The PadR family transcriptional regulator presents a site that mixes tyrosine rings, exposed glycine-rich backbone and a basic stretch of strand. The chemical problem for a binder is to cover nonpolar surface while satisfying the polar groups beside it. Here the binder was a 113-residue nanobody.

Target: MTPRPWLHGFLDLCLLAMLRERPDYGYGLAQRLAAAGVADVPGGTLYPALLRLEQQGLASPSWAPSEAGPRRKYYEITPAGRAALDAQAAEWRGFRDGVDSLIGEHVR

Starting nanobody: QVQLQESGGGLVQPGGSLRLSCAASGTSDGLYAMGWYRQAPGKERELVASIYMDDDTDYAESVEGRFTISRDNVKNTLYLQMNSLKPEDTAMYYCRDIETDSWGQGTQVTVSS

Structure prediction before any mutation:
């Protein structure tokens, strides 16, 4: 089961990481989150988060044709988005290491 | 290119009901994020309700409890059931595919006695 309470603070991190890998559109990002086992993120959470990243200048829109369908709004990570990703990833690693230490799991 | 066609608008008395429809064409892979917006004369277009791929929905505070958004994925049709209509609901109502940023031409709803 995906730990929804823990995603509460890290959705932006996950979105930026996926956009760093490649540009994508809303439904595509939802599928990637589910496939990674992170969460089945509600659409009412996902789409406002993408708009927020755009408004903050962390992702920028572009429109691209899909193979079988209409042109879709894709998001591309920006230089500011890459900087935010690096910072949030560092915070996540510190948090992860801390929780692992309290649980007693070994760090690799 | 997604094409959207709204229908169902009209003149209705306060307290009445209307059901708007939005037929979508030009897509083969589904409607993942859809919304109804409205624009009253002299005002900016505002979001009324949205529905997403998982049937999650959001509503503007001014319509919550009175309006219901729904979708028939077999017919590729979006609906807005509007109950307890008020004069301030008078506006041109637009259907939007959020994923493609496609808009319909609008359907007029007029609530007056």
């Amino acid at each position: 089961m995906t730990p929804r309470p823990w995603l509460h603070g890290f959705l932006d991190l996950c979105l930026l990481a996926m956009l760093r890998e490649r540009p994508d559109y809303g439904y595509g990002l939802a599928q990637r989150l589910a496939a990674a086992g992170v969460a089945d993120v509600p659409g009412g959470t996902l789409y406002p988060a993408l708009l927020r990243l755009e408004q903050q200048g962390l992702a920028s829109p572009s429109w691209a044709p899909s193979e079988a369908g209409p042109r879709r709004k894709y998001y591309e990570i920006t230089p500011a988005g890459r900087a935010a990703l690096d910072a949030q990833a560092a915070e996540w690693r510190g948090f992860r290491d801390g929780v692992d230490s309290l649980i007693g799991e070994h760090v690799r | 290119q997604v094409q959207l066609q709204e229908s169902g608008g009209g003149l209705v008395q306060p307290g009445g009901s209307l059901r708007l429809s939005c037929a979508a064409s030009g897509t083969s892979d589904g409607l993942y994020a859809m919304g109804w917006y409205r624009q009253a004369p002299g005002k900016e277009r505002e979001l009324v309700a949205s529905i997403y791929m998982d049937d999650d929905t959001d509503y503007a505070e001014s319509v919550e409890g009175r309006f219901t958004i729904s979708r028939d994925n077999v017919k590729n049709t979006l609906y807005l059931q509007m109950n307890s209509l008020k004069p301030e609901d008078t506006a041109m109502y637009y259907c939007r595919d959020i994923e493609t940023d496609s808009w319909g031409q609008g359907t007029q709803v007029t609530v007056s006695s």

All structures and effects on binding were evaluated computationally, and none was measured. Each variant was built on and compared with the reference, the best design up to that point. Residues are numbered sequentially along each chain, not by an antibody scheme.

## Variant 1: S28G, D29N, Y52T

Together, S28G and D29N in CDR1 and Y52T in CDR2 ranked far worse, and no reliable pose emerged. In the reference, S28 hydrogen-bonded to the backbone of target A68, D29 formed a salt bridge with target R72, and Y52 lay against target G43, G44 and Y47. A hydroxyl, a charge and a ring were removed at once, so their effects could not be separated.

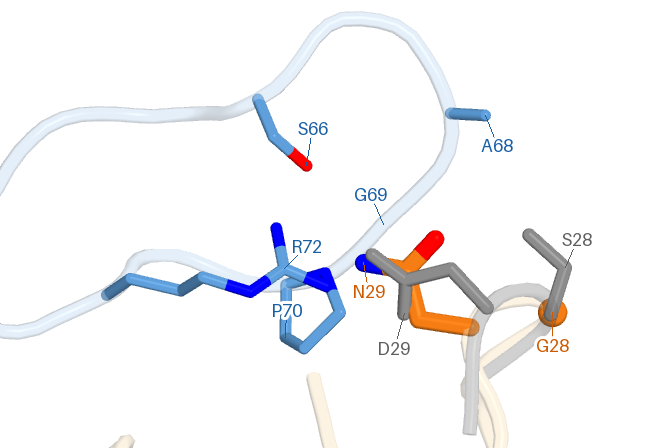
D29N and S28G overlaid on the earlier pose near target A68 and R72, with old side chains gray, new ones orange and target residues blue. Throughout, dashed lines are the polar contacts of just the one model drawn; the description keeps to bonds found in a majority of the models.

## Variant 2: D56Q

D56Q in CDR2 was computed to be unfavorable. Aspartate had hydrogen-bonded to the backbone of target G44, whereas glutamine rested against target P42. Binder E99 and T100 also lost packing on target Y25 and P70, respectively. A short carboxylate probably suited this exposed backbone better than a longer, neutral amide.

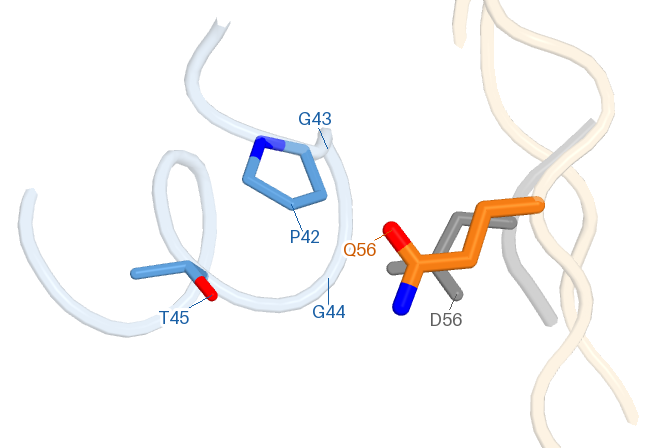
D56Q beside target P42, G43, G44 and T45.

## Variant 3: Y52T

On its own, Y52T ranked far worse, leaving the binder's placement uncertain. Glycines let a flat ring approach the backbone closely, and threonine was probably too small to replace tyrosine across target G43, G44 and Y47. This change alone could have accounted for variant 1.

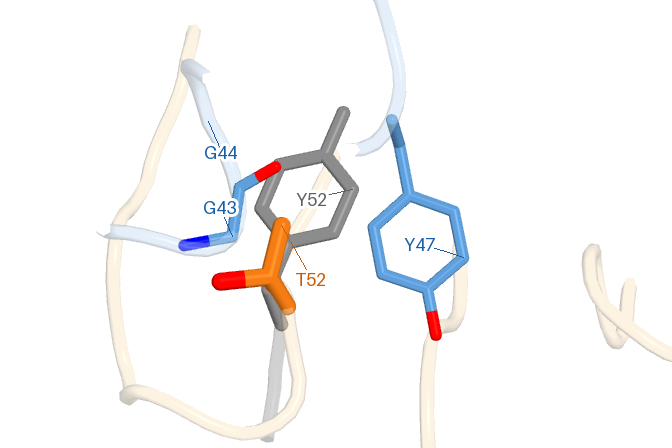
Y52T overlaid on the earlier pose near target G43, G44 and Y47.

## Variant 4: S28A

S28A ranked about level with the reference and was not adopted. The hydrogen bond to target A68 gave way to glancing contact with target A68, G69 and P70. Elsewhere, binder R96 approached the like-charged target K73, and binder E99 lost packing on target Y25. The serine hydroxyl appeared dispensable.

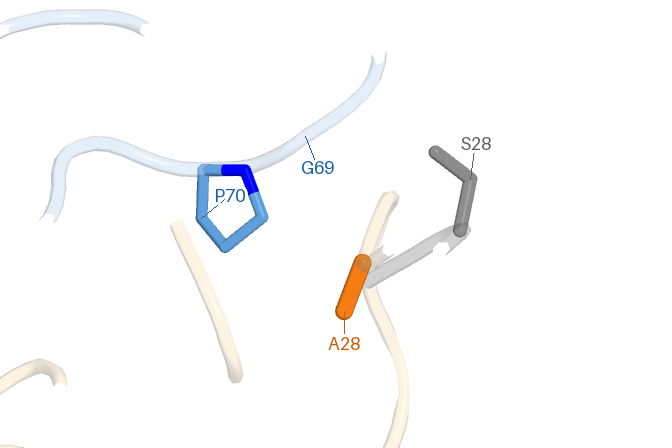
S28A near target G69 and P70, with the old binder overlaid on the new pose.

## Variant 5: Y32P, E99K, D101E

Combining Y32P in CDR1 with E99K and D101E in CDR3 was computed to be strongly unfavorable, with no dependable pose. Y32 had packed on target Y25 and Y27, while D101 only grazed target W63. E99 had contacted target Y25 and hydrogen-bonded to target Y47 and the backbones of G26, Y27 and K73. Charge reversal in that network was a plausible cause, as was the lost ring.

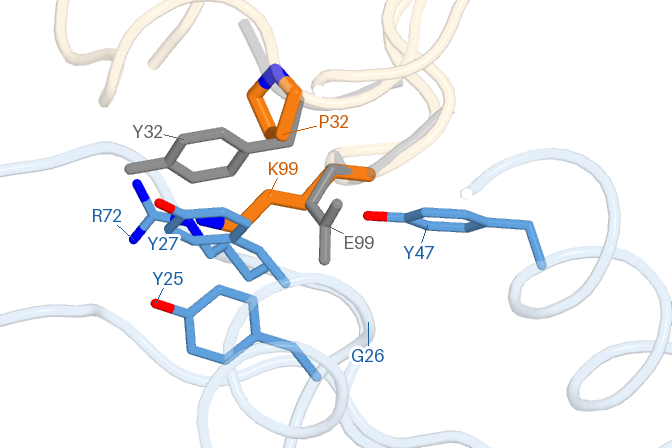
E99K and Y32P overlaid on the earlier pose near target Y25, G26, Y27, Y47 and R72.

## Variant 6: A33V

The CDR1 change A33V ranked far worse and could not be placed with confidence. Alanine had packed on target Y47, as had binder Y52, M53 and E99. This crowded spot may have had no room for a branched side chain.

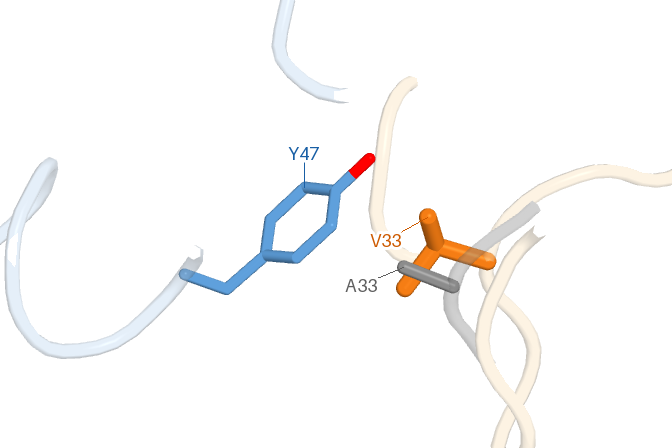
A33V beside target Y47.

## Variant 7: D29E, D56L, D58R

A much worse ranking followed D29E, D56L and D58R, and the pose was unresolved. D29E lengthened the partner of target R72, D56L removed the carboxylate facing target G44, and D58R reversed a CDR2 charge that scarcely reached that glycine. The second change echoed variant 2, but no single cause was established.

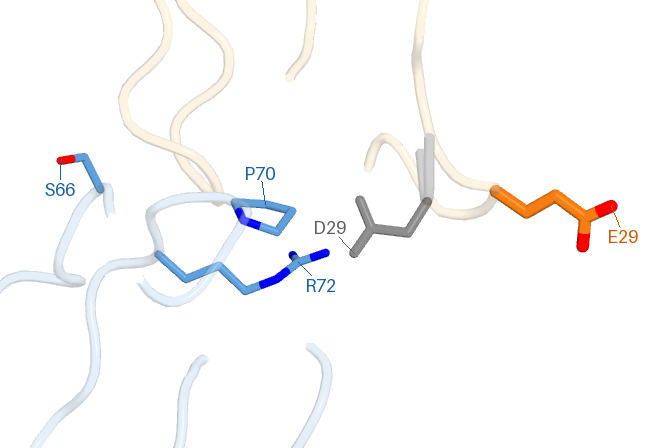
D29E near target S66, P70 and R72.

## Variant 8: S28I

S28I was computed to be favorable and became the reference. Isoleucine gave up the bond to target A68 and made no persistent target contact, so the gain seemed indirect. Binder T27 now packed on target G69, the backbone of binder G30 hydrogen-bonded to target R72, and binder E99 gained a salt bridge with that arginine. The branched residue may have reshaped CDR1 in a way alanine had not.

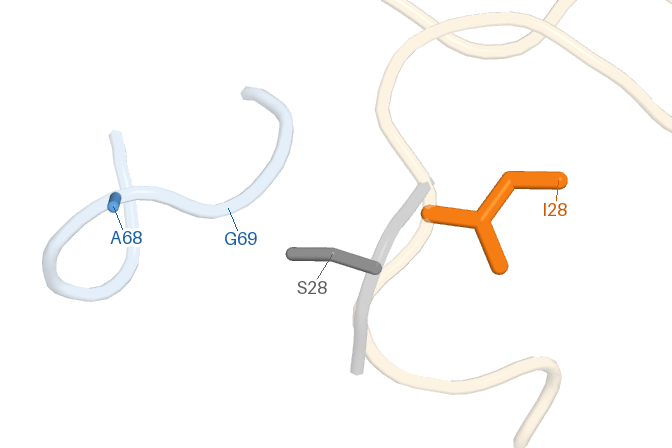
S28I near target A68 and G69.

## Variant 9: D54Y

D54Y in CDR2 ranked better and was carried forward. Aspartate had packed on target P42 and hydrogen-bonded to the backbone of target G43, whereas tyrosine lay against target D40 and V41. Binder D56 took over both vacated contacts, although binder Y32 lost touch with target Y25. The ring probably added surface while its neighbor met the backbone's polar needs.

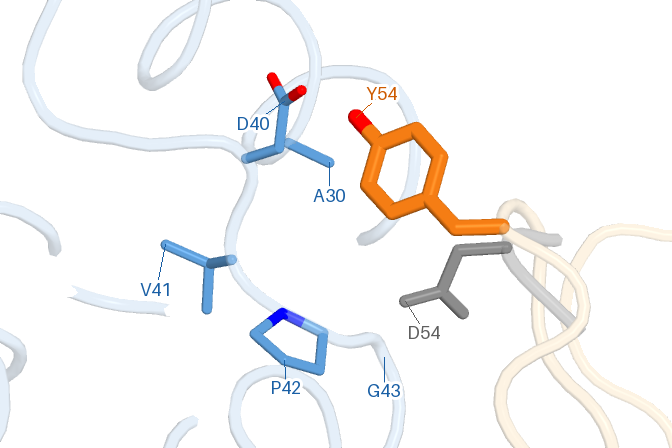
D54Y near target A30, D40, V41, P42 and G43.

## Variant 10: D56W

D56W was computed to be highly unfavorable, and no credible pose was found. D56 had by then been packing on target P42 and hydrogen-bonding to the backbones of G43 and G44. A bulky indole could not accept such bonds, which again suggested a need for a compact carboxylate.

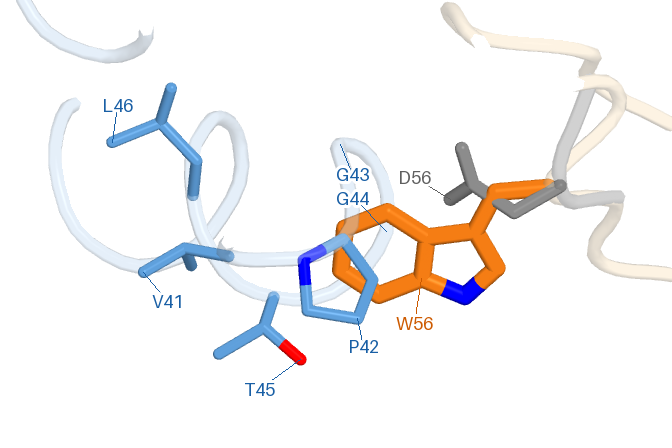
D56W overlaid on the earlier pose near target P42, G43, G44 and T45.

## Variant 11: T27V, A33W, E99L

With T27V in CDR1, A33W and E99L, the design ranked far worse and lacked a well-defined pose. Valine was close in shape to the threonine on target G69 and P70. Tryptophan added bulk facing target Y47, and leucine removed the side-chain hydrogen bonds and salt bridge of E99. These last two were the likelier causes, though neither was isolated.

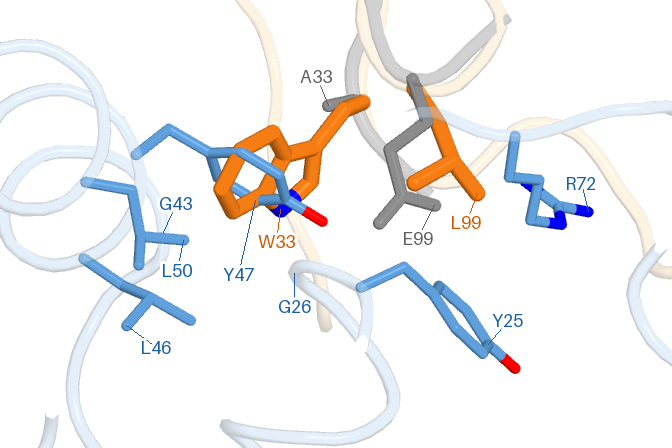
E99L and A33W overlaid on the earlier pose near target Y25, G26, Y47 and R72.

## Variant 12: E99Q

E99Q ranked far below the reference, with no trustworthy pose. Glutamine kept the length of glutamate but lost its charge and exchanged an acceptor for a donor. The carboxylate therefore appeared necessary for pairing with target R72 and accepting bonds from the G26 and Y27 backbone, at the start of a target helix.

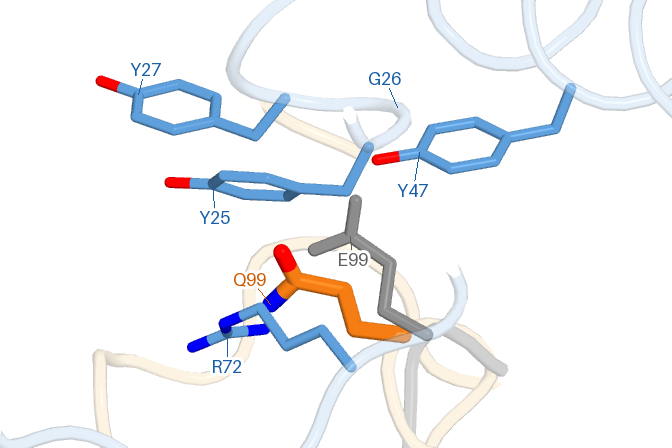
E99Q overlaid on the earlier pose near target Y25, G26, Y27, Y47 and R72.

## Variant 13: D29F, D56Y, E99D

The set D29F, D56Y and E99D was computed to be very unfavorable, and its placement remained uncertain. Phenylalanine removed the polar links of D29 to target S66 and R72, tyrosine replaced the carboxylate at target G43 and G44, and aspartate shortened the reach of position 99. Any of these could have contributed.

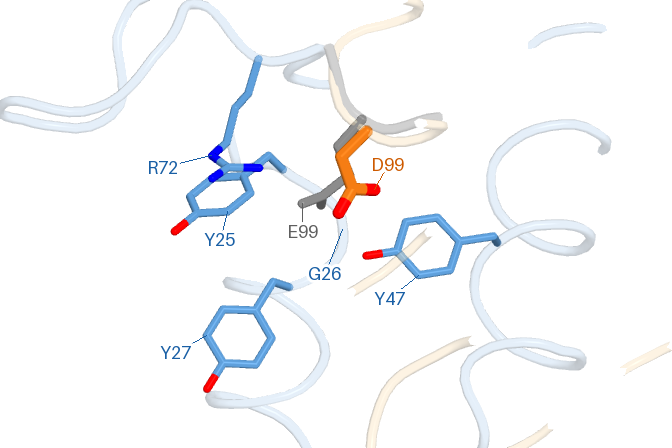
E99D overlaid on the earlier pose near target Y25, G26, Y27, Y47 and R72.

## Variant 14: Y32L

Y32L ranked much worse. Tyrosine had packed on target Y27 and R72, but leucine reached only Y27. Binder Q1 lost its backbone bond to target R71, and binder T27 left target G69 and P70. New packing by binder I28 on target P70 and binder I98 on target Y47 did not compensate. A flat ring against the arginine may have helped seat CDR1.

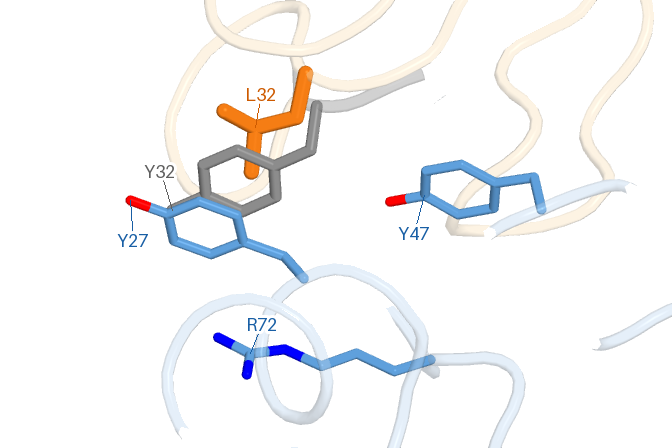
Y32L near target Y27, Y47 and R72.

## Variant 15: T27V, M53F, Y54D

T27V, M53F and Y54D were jointly computed to be favorable, giving a new reference. V27 retained packing on target G69 and P70. In CDR2, F53 kept methionine's contacts with target Y27 and Y47 and added target A30 and G43. The restored D54 returned to target P42 and G43. Binder Y32 regained target Y25, while binder D29 lost its links to target S66 and R72, and binder D56 its bond to target G43. Broader aromatic packing was a plausible source of the gain, but was not tested alone.

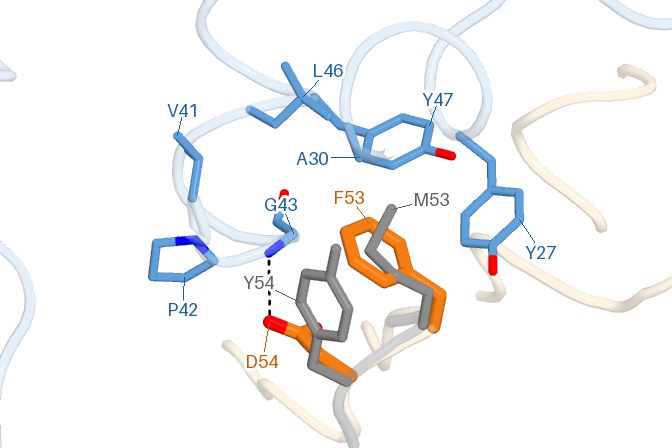
M53F and Y54D near target Y27, A30, P42, G43 and Y47.

## Variant 16: Y52F, F53N, E99D

The variant carrying Y52F, F53N and E99D ranked far worse. F52 preserved the tyrosine's contacts, but N53 made no lasting ones. D99 kept much of the glutamate's network while losing the bond to target G26 and the salt bridge with target R72. Binder D29 paired with R72 again, but binder V27 and G30 lost their contacts. The missing ring at 53 and the shorter acid were both plausible causes.

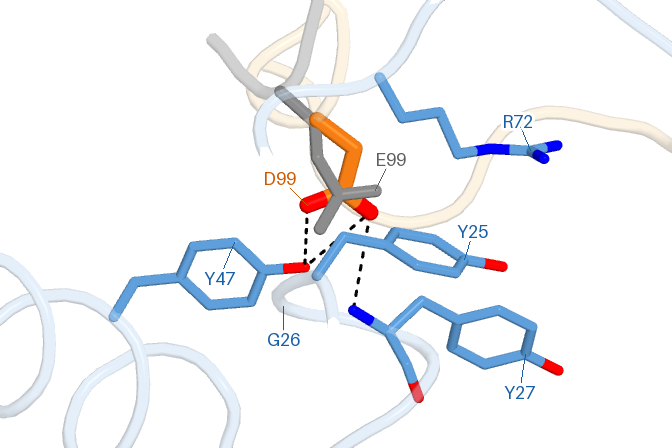
E99D near target Y25, G26, Y27, Y47 and R72.

## Final design and site preferences

Variant 15 was best overall. It carried T27V, S28I and M53F, ranked far better than the start, and had a confidently predicted interface.

Final nanobody: QVQLQESGGGLVQPGGSLRLSCAASGVIDGLYAMGWYRQAPGKERELVASIYFDDDTDYAESVEGRFTISRDNVKNTLYLQMNSLKPEDTAMYYCRDIETDSWGQGTQVTVSS

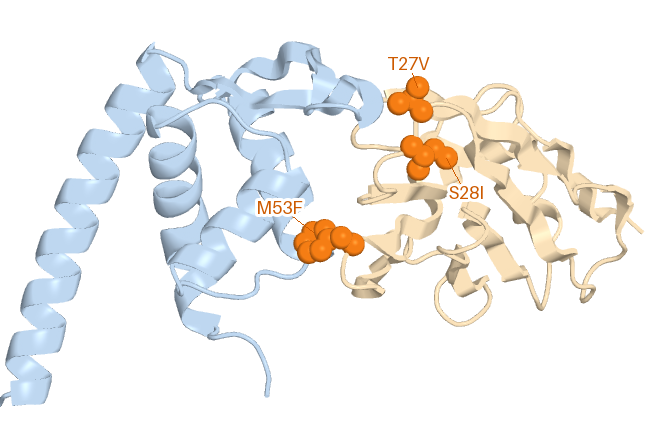
The final complex, with the target pale blue, the binder pale orange and side chains that differ from the start as orange spheres.

The predictions favored glutamate at binder position 99, linking target G26, Y27, Y47 and R72. Around it, they favored aromatic rings at binder positions 32 and 52, and probably 53, to cover the target's tyrosines and glycines. Alanine suited binder position 33 against target Y47, and aspartate suited 56 at the target G44 backbone. Isoleucine at binder position 28 seemed to help indirectly, while 54 accommodated aspartate or tyrosine.

The predictions argued against neutralizing E99, enlarging A33, exchanging the rings at 32 or 52 for smaller nonaromatic side chains, and replacing D56 with a longer or bulkier neutral residue.